A phenylalanine on one helix of the target, a YbjN domain-containing protein, formed the centerpiece of a site ringed by charged and polar side chains. Facing it was a three-helix minibinder of 68 residues. Every structure and binding outcome described here was predicted, not measured.

Target: MGFFTKPDAAPTSQNAPLTRERVEAFLKSRDWKYFVDSDGDLGGNWDGKVFFFFLMGEKQEILQVRGRWNRTLPAAAEAQVVLVANEFNRDKIWPKVYTRVEDDQVAVYTEVATDLEFGAADDQLGQLVECGLFTGLQFFDALDERFPDTAAQGVVPDGTADVDAR

Starting design: QLKGLTPNQRRQFMEFLDAIVTYYLKKLGFGKEDLTDEEYEKLAELYQETGNSNVVADAIEKIVEAKQ

The predicted pose of the binder on its target:
Amino acid sequence: MGFFTKPDAAPTSQNAPLTRERVEAFLKSRDWKYFVDSDGDLGGNWDGKVFFFFLMGEKQEILQVRGRWNRTLPAAAEAQVVLVANEFNRDKIWPKVYTRVEDDQVAVYTEVATDLEFGAADDQLGQLVECGLFTGLQFFDALDERFPDTAAQGVVPDGTADVDAR
Amino acid sequence: QLKGLTPNQRRQFMEFLDAIVTYYLKKLGFGKEDLTDEEYEKLAELYQETGNSNVVADAIEKIVEAKQ
């Protein structure tokens, strides 16, 4: 996490508790379009893929950035997807990748989850959001390339806008 | 030049940057093969300084416009 430098920076990013308001403020600071769903969860759509920014844990101390691939494959293809997921999981720090079989279709998810029990500075929070988003998008690009004959299934889910990260 | 990173931290940072750069190049119809090592290093320095993927995106747009 100590990647960034700020020559001439004013002192101070201060650690503060993870809150949804801080994640939302970060999304606004990037001029990214986002939504709040009916459960109150923050999300957005990048390149047709939906990402959510969940606060998990009993104290809502864990930031989980979760993406969903906008395609599915027949359940019989799950083993092939798991092999691609393992290639990423073996060689890359981010993201966690997994499959779920839903209605005889393989859905694919990415996650980056970080325990922030002791808080985070605003720059660290932004880094975690961008990490979960862009590493997830990179994995989904690899799936698109590996399974090029798969059409996007149906749809961006109801209640989500198709938004550009810019 | 990236500053203050151990070899492992540099590798991790470049993996993170790679995800950002690939995303924005793809949106513009380009790939990483279209960037020189010097251009990529400039993007890395810019991201290290700012922590802001939008700043990197703007730089990528200017780089690829120059290549037409």

That phenylalanine, the target's F134, began in contact with A19, I20, Y23 and Y24 of the binder's first helix and S53 of its third. Each step edited the running best, initially the starting design, and was judged against it.

The first step was E15R, and one would expect this variant to bind far more weakly than the running best. In the binder's first helix, E15 had rested against the target's K92 and hydrogen-bonded to the backbone of I93. R15 instead made salt bridges with the target's E61, D115 and E117, in a different pose. The longer, oppositely charged side chain apparently suited the original location poorly, and its new partners did not compensate.

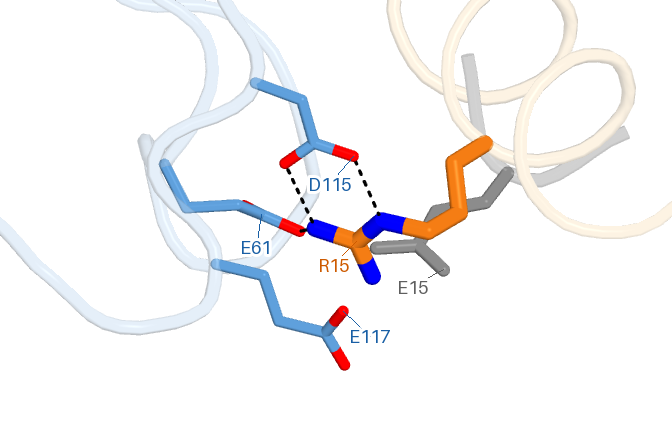
E15R near the target's E61, D115 and E117, with the old binder laid onto the new pose, the old side chain gray, the new one orange and target residues blue. These views use one predicted model apiece and draw its polar contacts as dashes; the text follows the consensus of the predictions, so the two can differ.

Next came Y23F, which simulations of the complex predicted to bind less favorably than the running best. Removing the hydroxyl left the binder's ring against the target's F134 and L137 and added contact with D47. With the packing preserved, the contacts did not explain the decline.

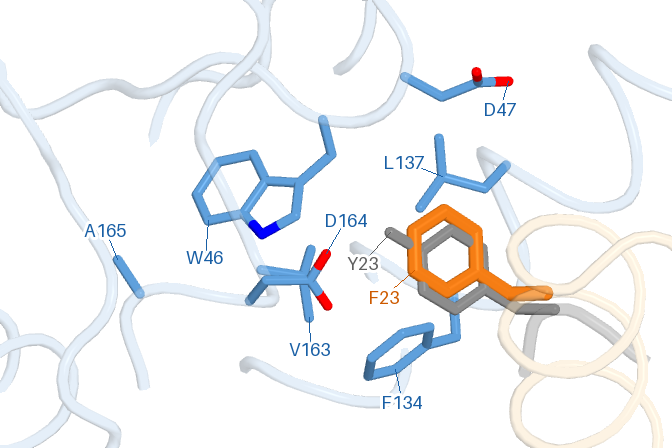
Y23F among the target's W46, D47, F134, L137 and D164.

In silico, E15Q raised the predicted affinity for the target. Q15 kept the contacts with the target's K92 and I93 and added hydrogen bonds to the W94 backbone and the Q138 side chain. Glutamine has the reach of glutamate, but its amide donates hydrogen bonds as well as accepting them, which probably suited this polar niche. Although the binder's Y47 lost its hydrogen bond to the target's E130, the edit was carried forward.

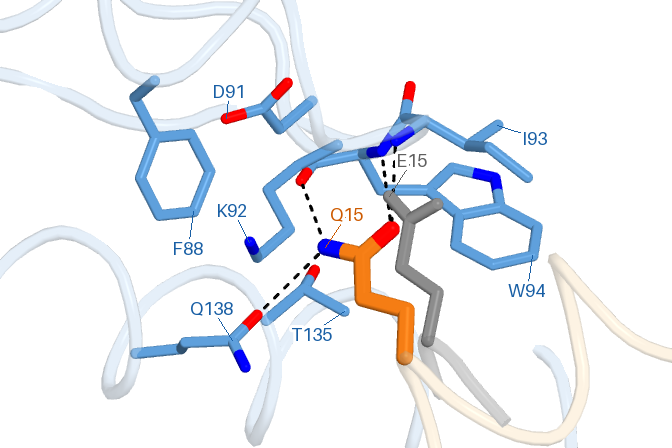
E15Q beside the target's K92, I93, W94 and Q138.

For Y24W/Y47K, the prediction, in short, was worse binding. Y24, in the binder's first helix, had packed against the target's F134, whereas the bulkier W24 only grazed F134 and W32. In the second helix, Y47 had scarcely reached the target's E130, and K47 found no lasting partner despite its complementary charge. Looser aromatic packing was a plausible cause, but neither edit was tested alone.

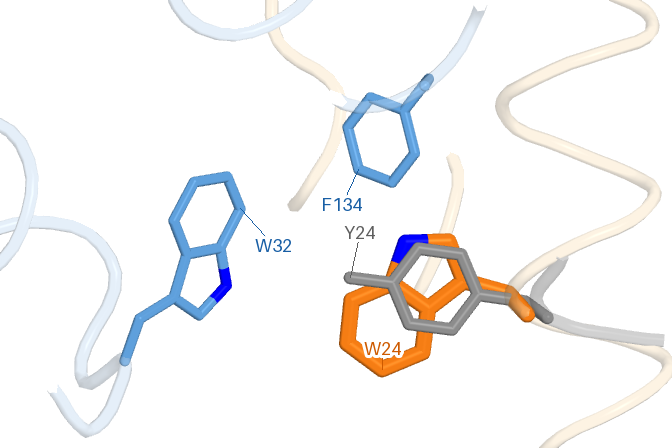
Y24W next to the target's W32 and F134.

With A19T/S53N, one would expect much weaker binding than with the running best. The binder's A19 had sat against the target's F134 and Q138, while S53 touched F134 and hydrogen-bonded to E130. The variant could not be placed on the target with confidence, so its contacts were unknown. Both edits enlarged small residues at the center of the interface, suggesting crowding by one or both.

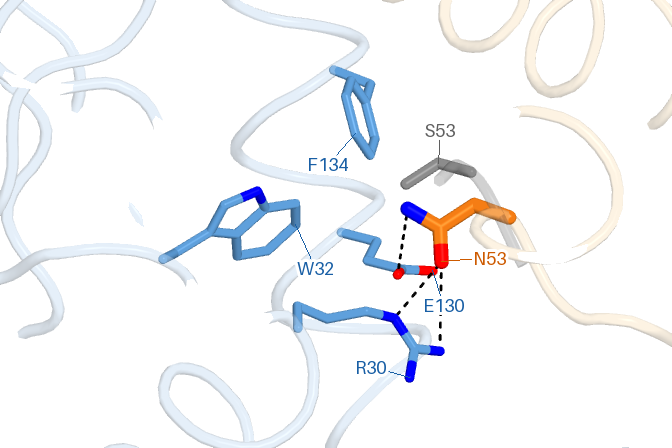
S53N with the target's R30, W32, E130 and F134.

In the modelled complex, Q15T was predicted to bind far less favorably than the running best. T15 merely brushed the target's K92 and lost the hydrogen bonds to I93, W94 and Q138. Threonine is polar, but short and branched, and presumably could not span the gap. Together with the arginine and glutamate results, this suggested that both length and hydrogen-bonding chemistry mattered here.

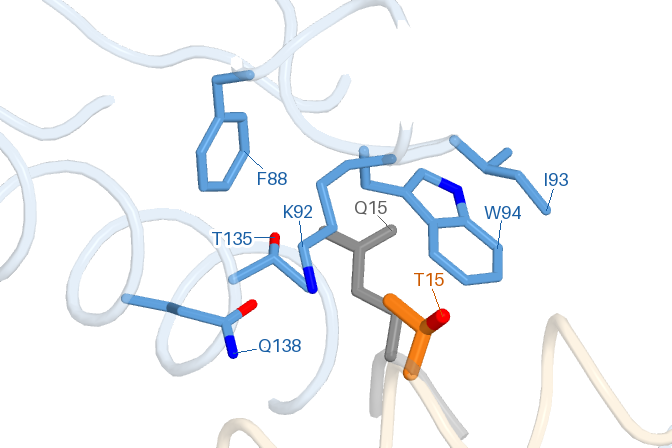
Q15T facing the target's K92, I93, W94 and Q138.

K26F sharply lowered the computed affinity. From the binder's first helix, K26 had formed salt bridges with the target's D47, D141 and D144, despite the like charge of K49 nearby. F26 held no stable contact. A cluster of carboxylates offers little to a hydrocarbon ring, and losing its positive partner probably accounted for the cost.

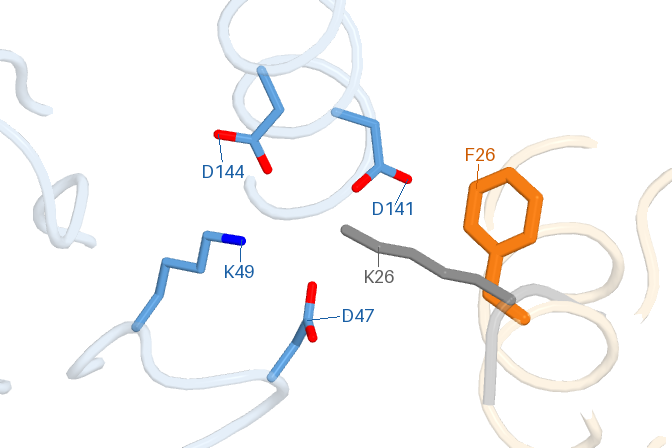
K26F beside the target's D47, K49, D141 and D144.

The computed outlook for F16R/N52F was little or no change in binding. F16, in the binder's first helix, had lain against the target's E130 and C131; R16 lay against W94 and C131, without a salt bridge to E130. In the loop before the third helix, F52 only skimmed the target's R30, as N52 had, and also brushed D123. Position 16 seemed not to require a ring, though the edits could have offset each other.

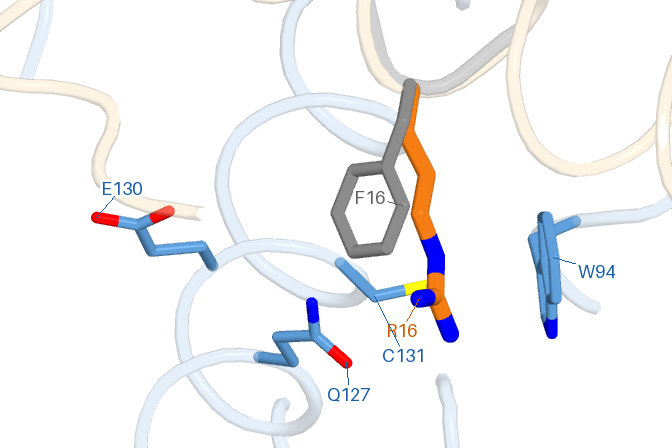
F16R among the target's W94, Q127, E130 and C131.

One would expect the N54E variant to bind about as tightly as the running best. In the binder's third helix, N54 had touched the target's R30 and hydrogen-bonded to its backbone. E54 kept the touch, lost the bond and made no salt bridge, so that hydrogen bond appeared dispensable.

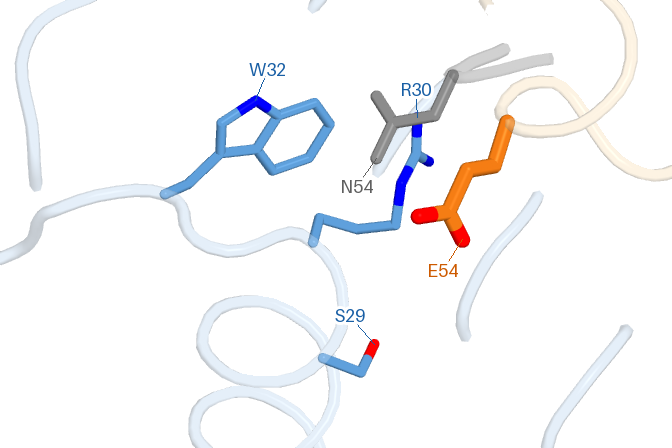
N54E near the target's S29, R30 and W32.

In simulations, L17A was predicted to bind more favorably than the running best, and it was carried forward. Neither leucine nor alanine at this first-helix position maintained contact with the target. Elsewhere, the binder's Y47 regained its hydrogen bond to the target's E130 and N52 formed one with R30, while Q12 lost contact with W94. The smaller residue may have let the helices settle differently, but those same bonds had appeared with Q15T, so they were an incomplete explanation.

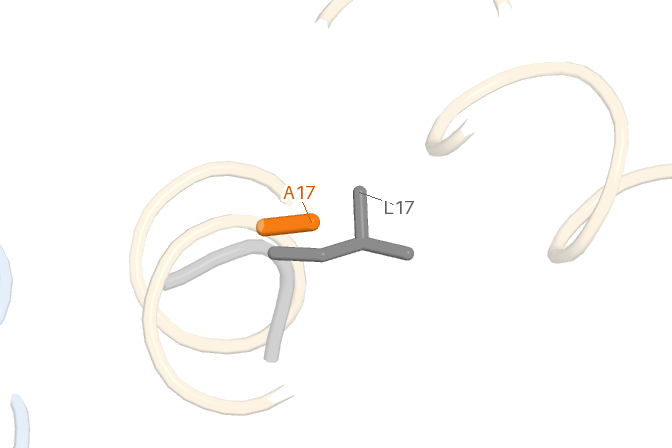
L17A, with no target residue close enough to be drawn.

In silico, Q9E left the predicted affinity essentially unaltered. Near the start of the binder's first helix, E9 leaned on the target's F3 as Q9 had, and the added charge found no partner. The binder's A19 picked up contact with the target's T135, to no evident benefit, and the edit was not kept.

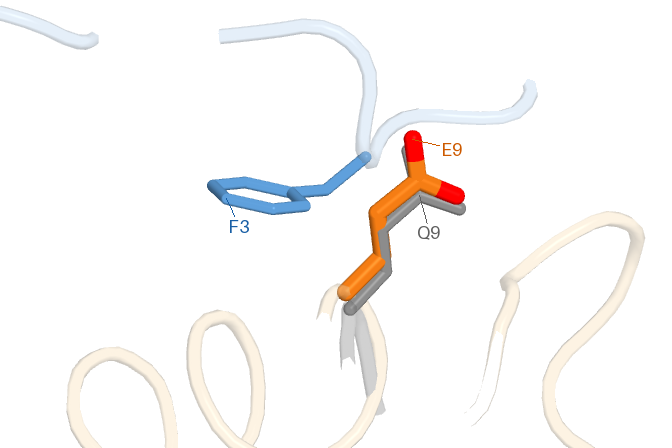
Q9E against the target's F3.

For Q9E/F16L, the prediction was better binding, and both edits were carried forward. The binder's residue 9 shifted from the target's F3 to F4. F16 had touched the target's M1, F4, E130 and C131, whereas L16 touched only C131. However, the binder's Q12 and Q15 now packed against the target's W94, and Q15 against T135 too. Because Q9E alone had been neutral, the gain probably came from F16L, alone or in concert with it. The more compact leucine may have let neighboring residues seat more closely.

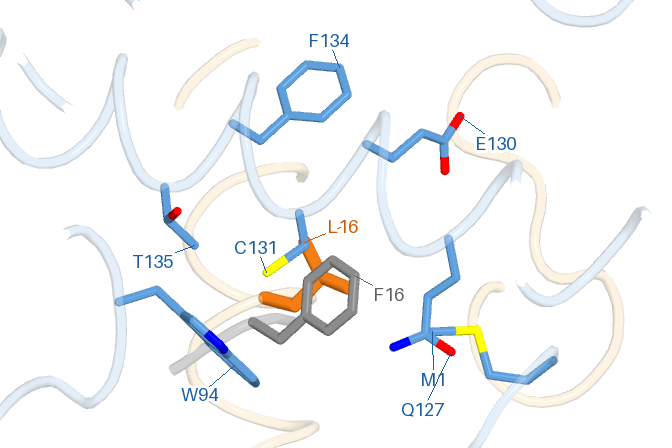
F16L among the target's M1, W94, E130, C131 and T135.

One would expect Q48M to bind more weakly than the running best. Q48, in the binder's second helix, had made only glancing contact with the target's F4, and the more hydrophobic M48 made none that persisted. The binder's D58 gained a salt bridge with the target's R166. These small changes did not clearly account for the loss.

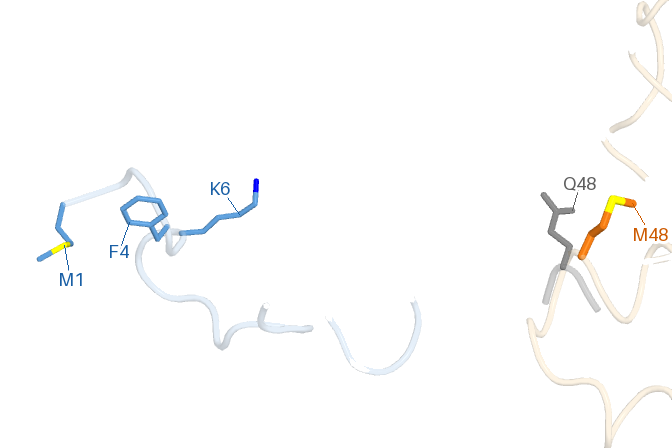
Q48M near the target's M1, F4 and K6.

The F13M variant was modelled as binding less favorably than the running best. F13, in the binder's first helix, had packed against F4 in the target's N-terminal loop, while M13 touched F3 instead. A flexible methionine was perhaps a poorer support for that loop than a rigid aromatic ring.

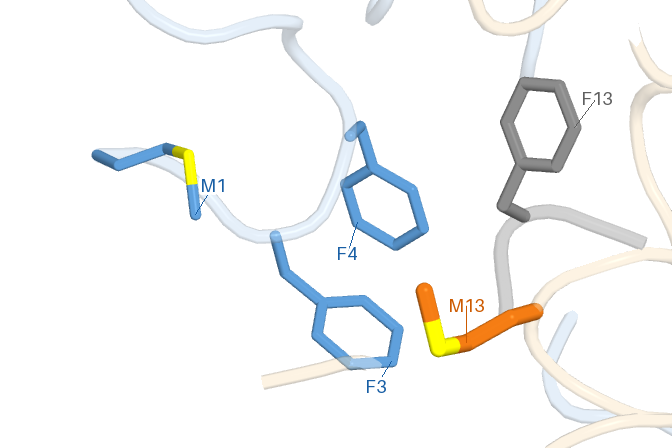
F13M beside the target's M1, F3 and F4.

Y23F, tried again on the current running best, left the computed affinity about the same. This time the binder's Y23 had a hydrogen bond to the target's D164, which F23 gave up while staying against F134 and L137. The ring thus seemed to matter more than the hydroxyl, though the contacts did not reveal why the edit had been costly earlier. Tyrosine was retained.

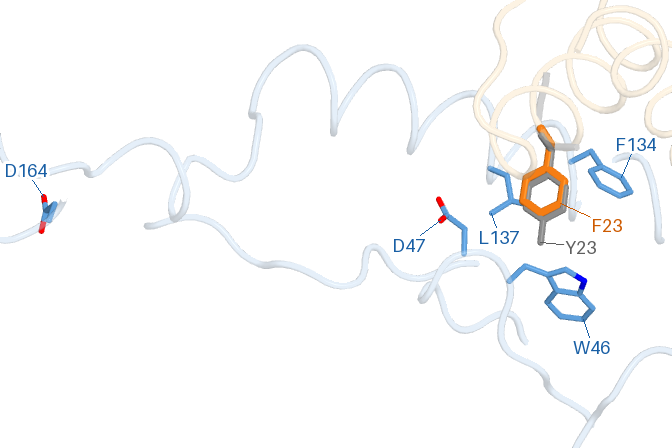
Y23F with the target's W46, D47, F134, L137 and D164.

The short version for F13G was worse predicted binding. With no side chain, G13 lost hold of the target's F4, and the binder's neighboring Q12 came away from I93 and W94. Glycine also tends to loosen helices. As with methionine, the result was consistent with a preference for the aromatic ring.

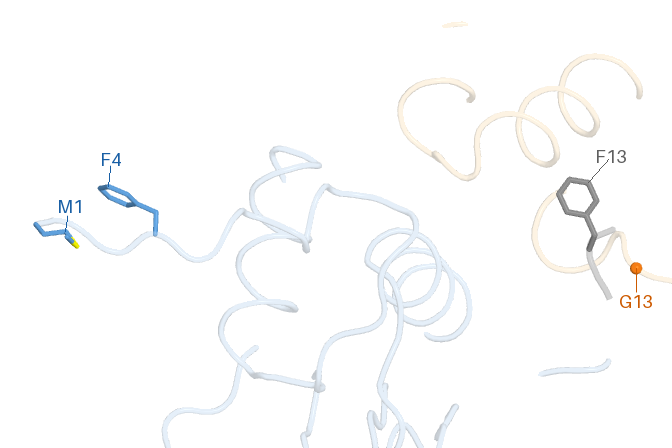
F13G near the target's M1 and F4.

One would expect A19N/Y23M to bind much more weakly than the running best. The binder's N19 left the target's F134, touched T135 and hydrogen-bonded to Q138, while the binder's Q15 and D18 lost their own bonds to Q138. M23 still lay against the target's F134 and L137 but lacked the bond to D164. The asparagine may have disrupted an existing network by competing for Q138, though the loss of the ring at 23 could equally have contributed.

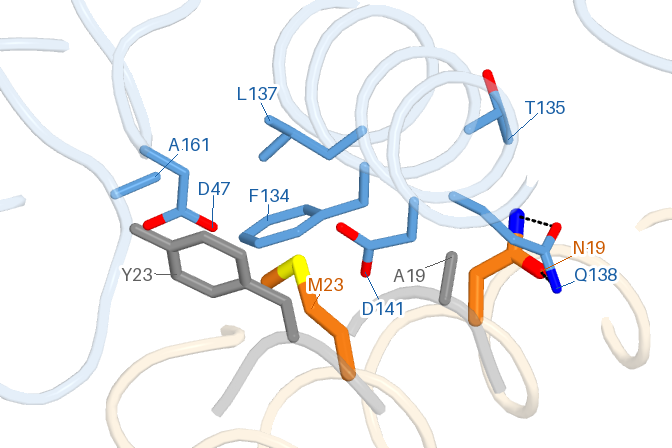
A19N/Y23M among the target's F134, T135, L137, Q138 and D141.

The best design overall carried Q9E/E15Q/F16L/L17A. It was predicted to bind far better than the starting design, with a confidently modelled interface.

Final design: QLKGLTPNERRQFMQLADAIVTYYLKKLGFGKEDLTDEEYEKLAELYQETGNSNVVADAIEKIVEAKQ

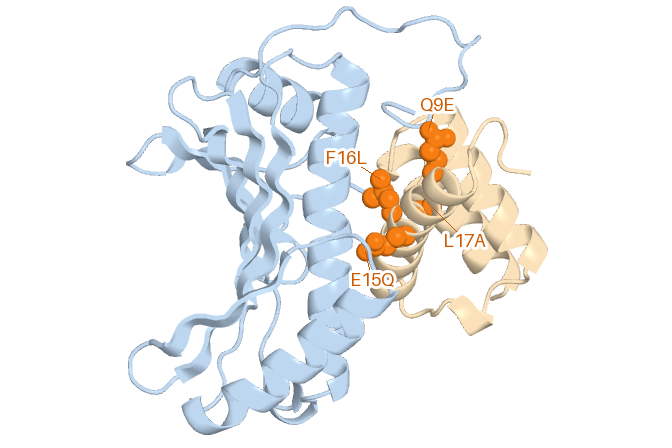
The whole final complex, with the target pale blue, the binder pale orange and side chains that differ from the start as orange spheres.

Taken together, the predictions favored a binder that covered the target's F134 closely, using A19, I20, Y23, Y24 and S53. Variants with larger residues at binder positions 19, 24 or 53, or without the ring at 23, fared worse, although each carried a second edit. On either side of this core, the clearest preferences were polar: glutamine at binder position 15, to reach the target's I93 and W94 backbone and Q138, and lysine at 26, to meet the target's D47 and D141. The models also favored phenylalanine at binder position 13 against the target's F4, glutamine over methionine at 48, alanine at the noncontacting 17 and, alongside E9, leucine at 16 against the target's C131. Binder positions 9 and 54 tolerated glutamate. The predictions argued most strongly against arginine or threonine at 15, a hydrophobic ring in place of the charge at 26, and the paired edits that replaced the small residue at 19.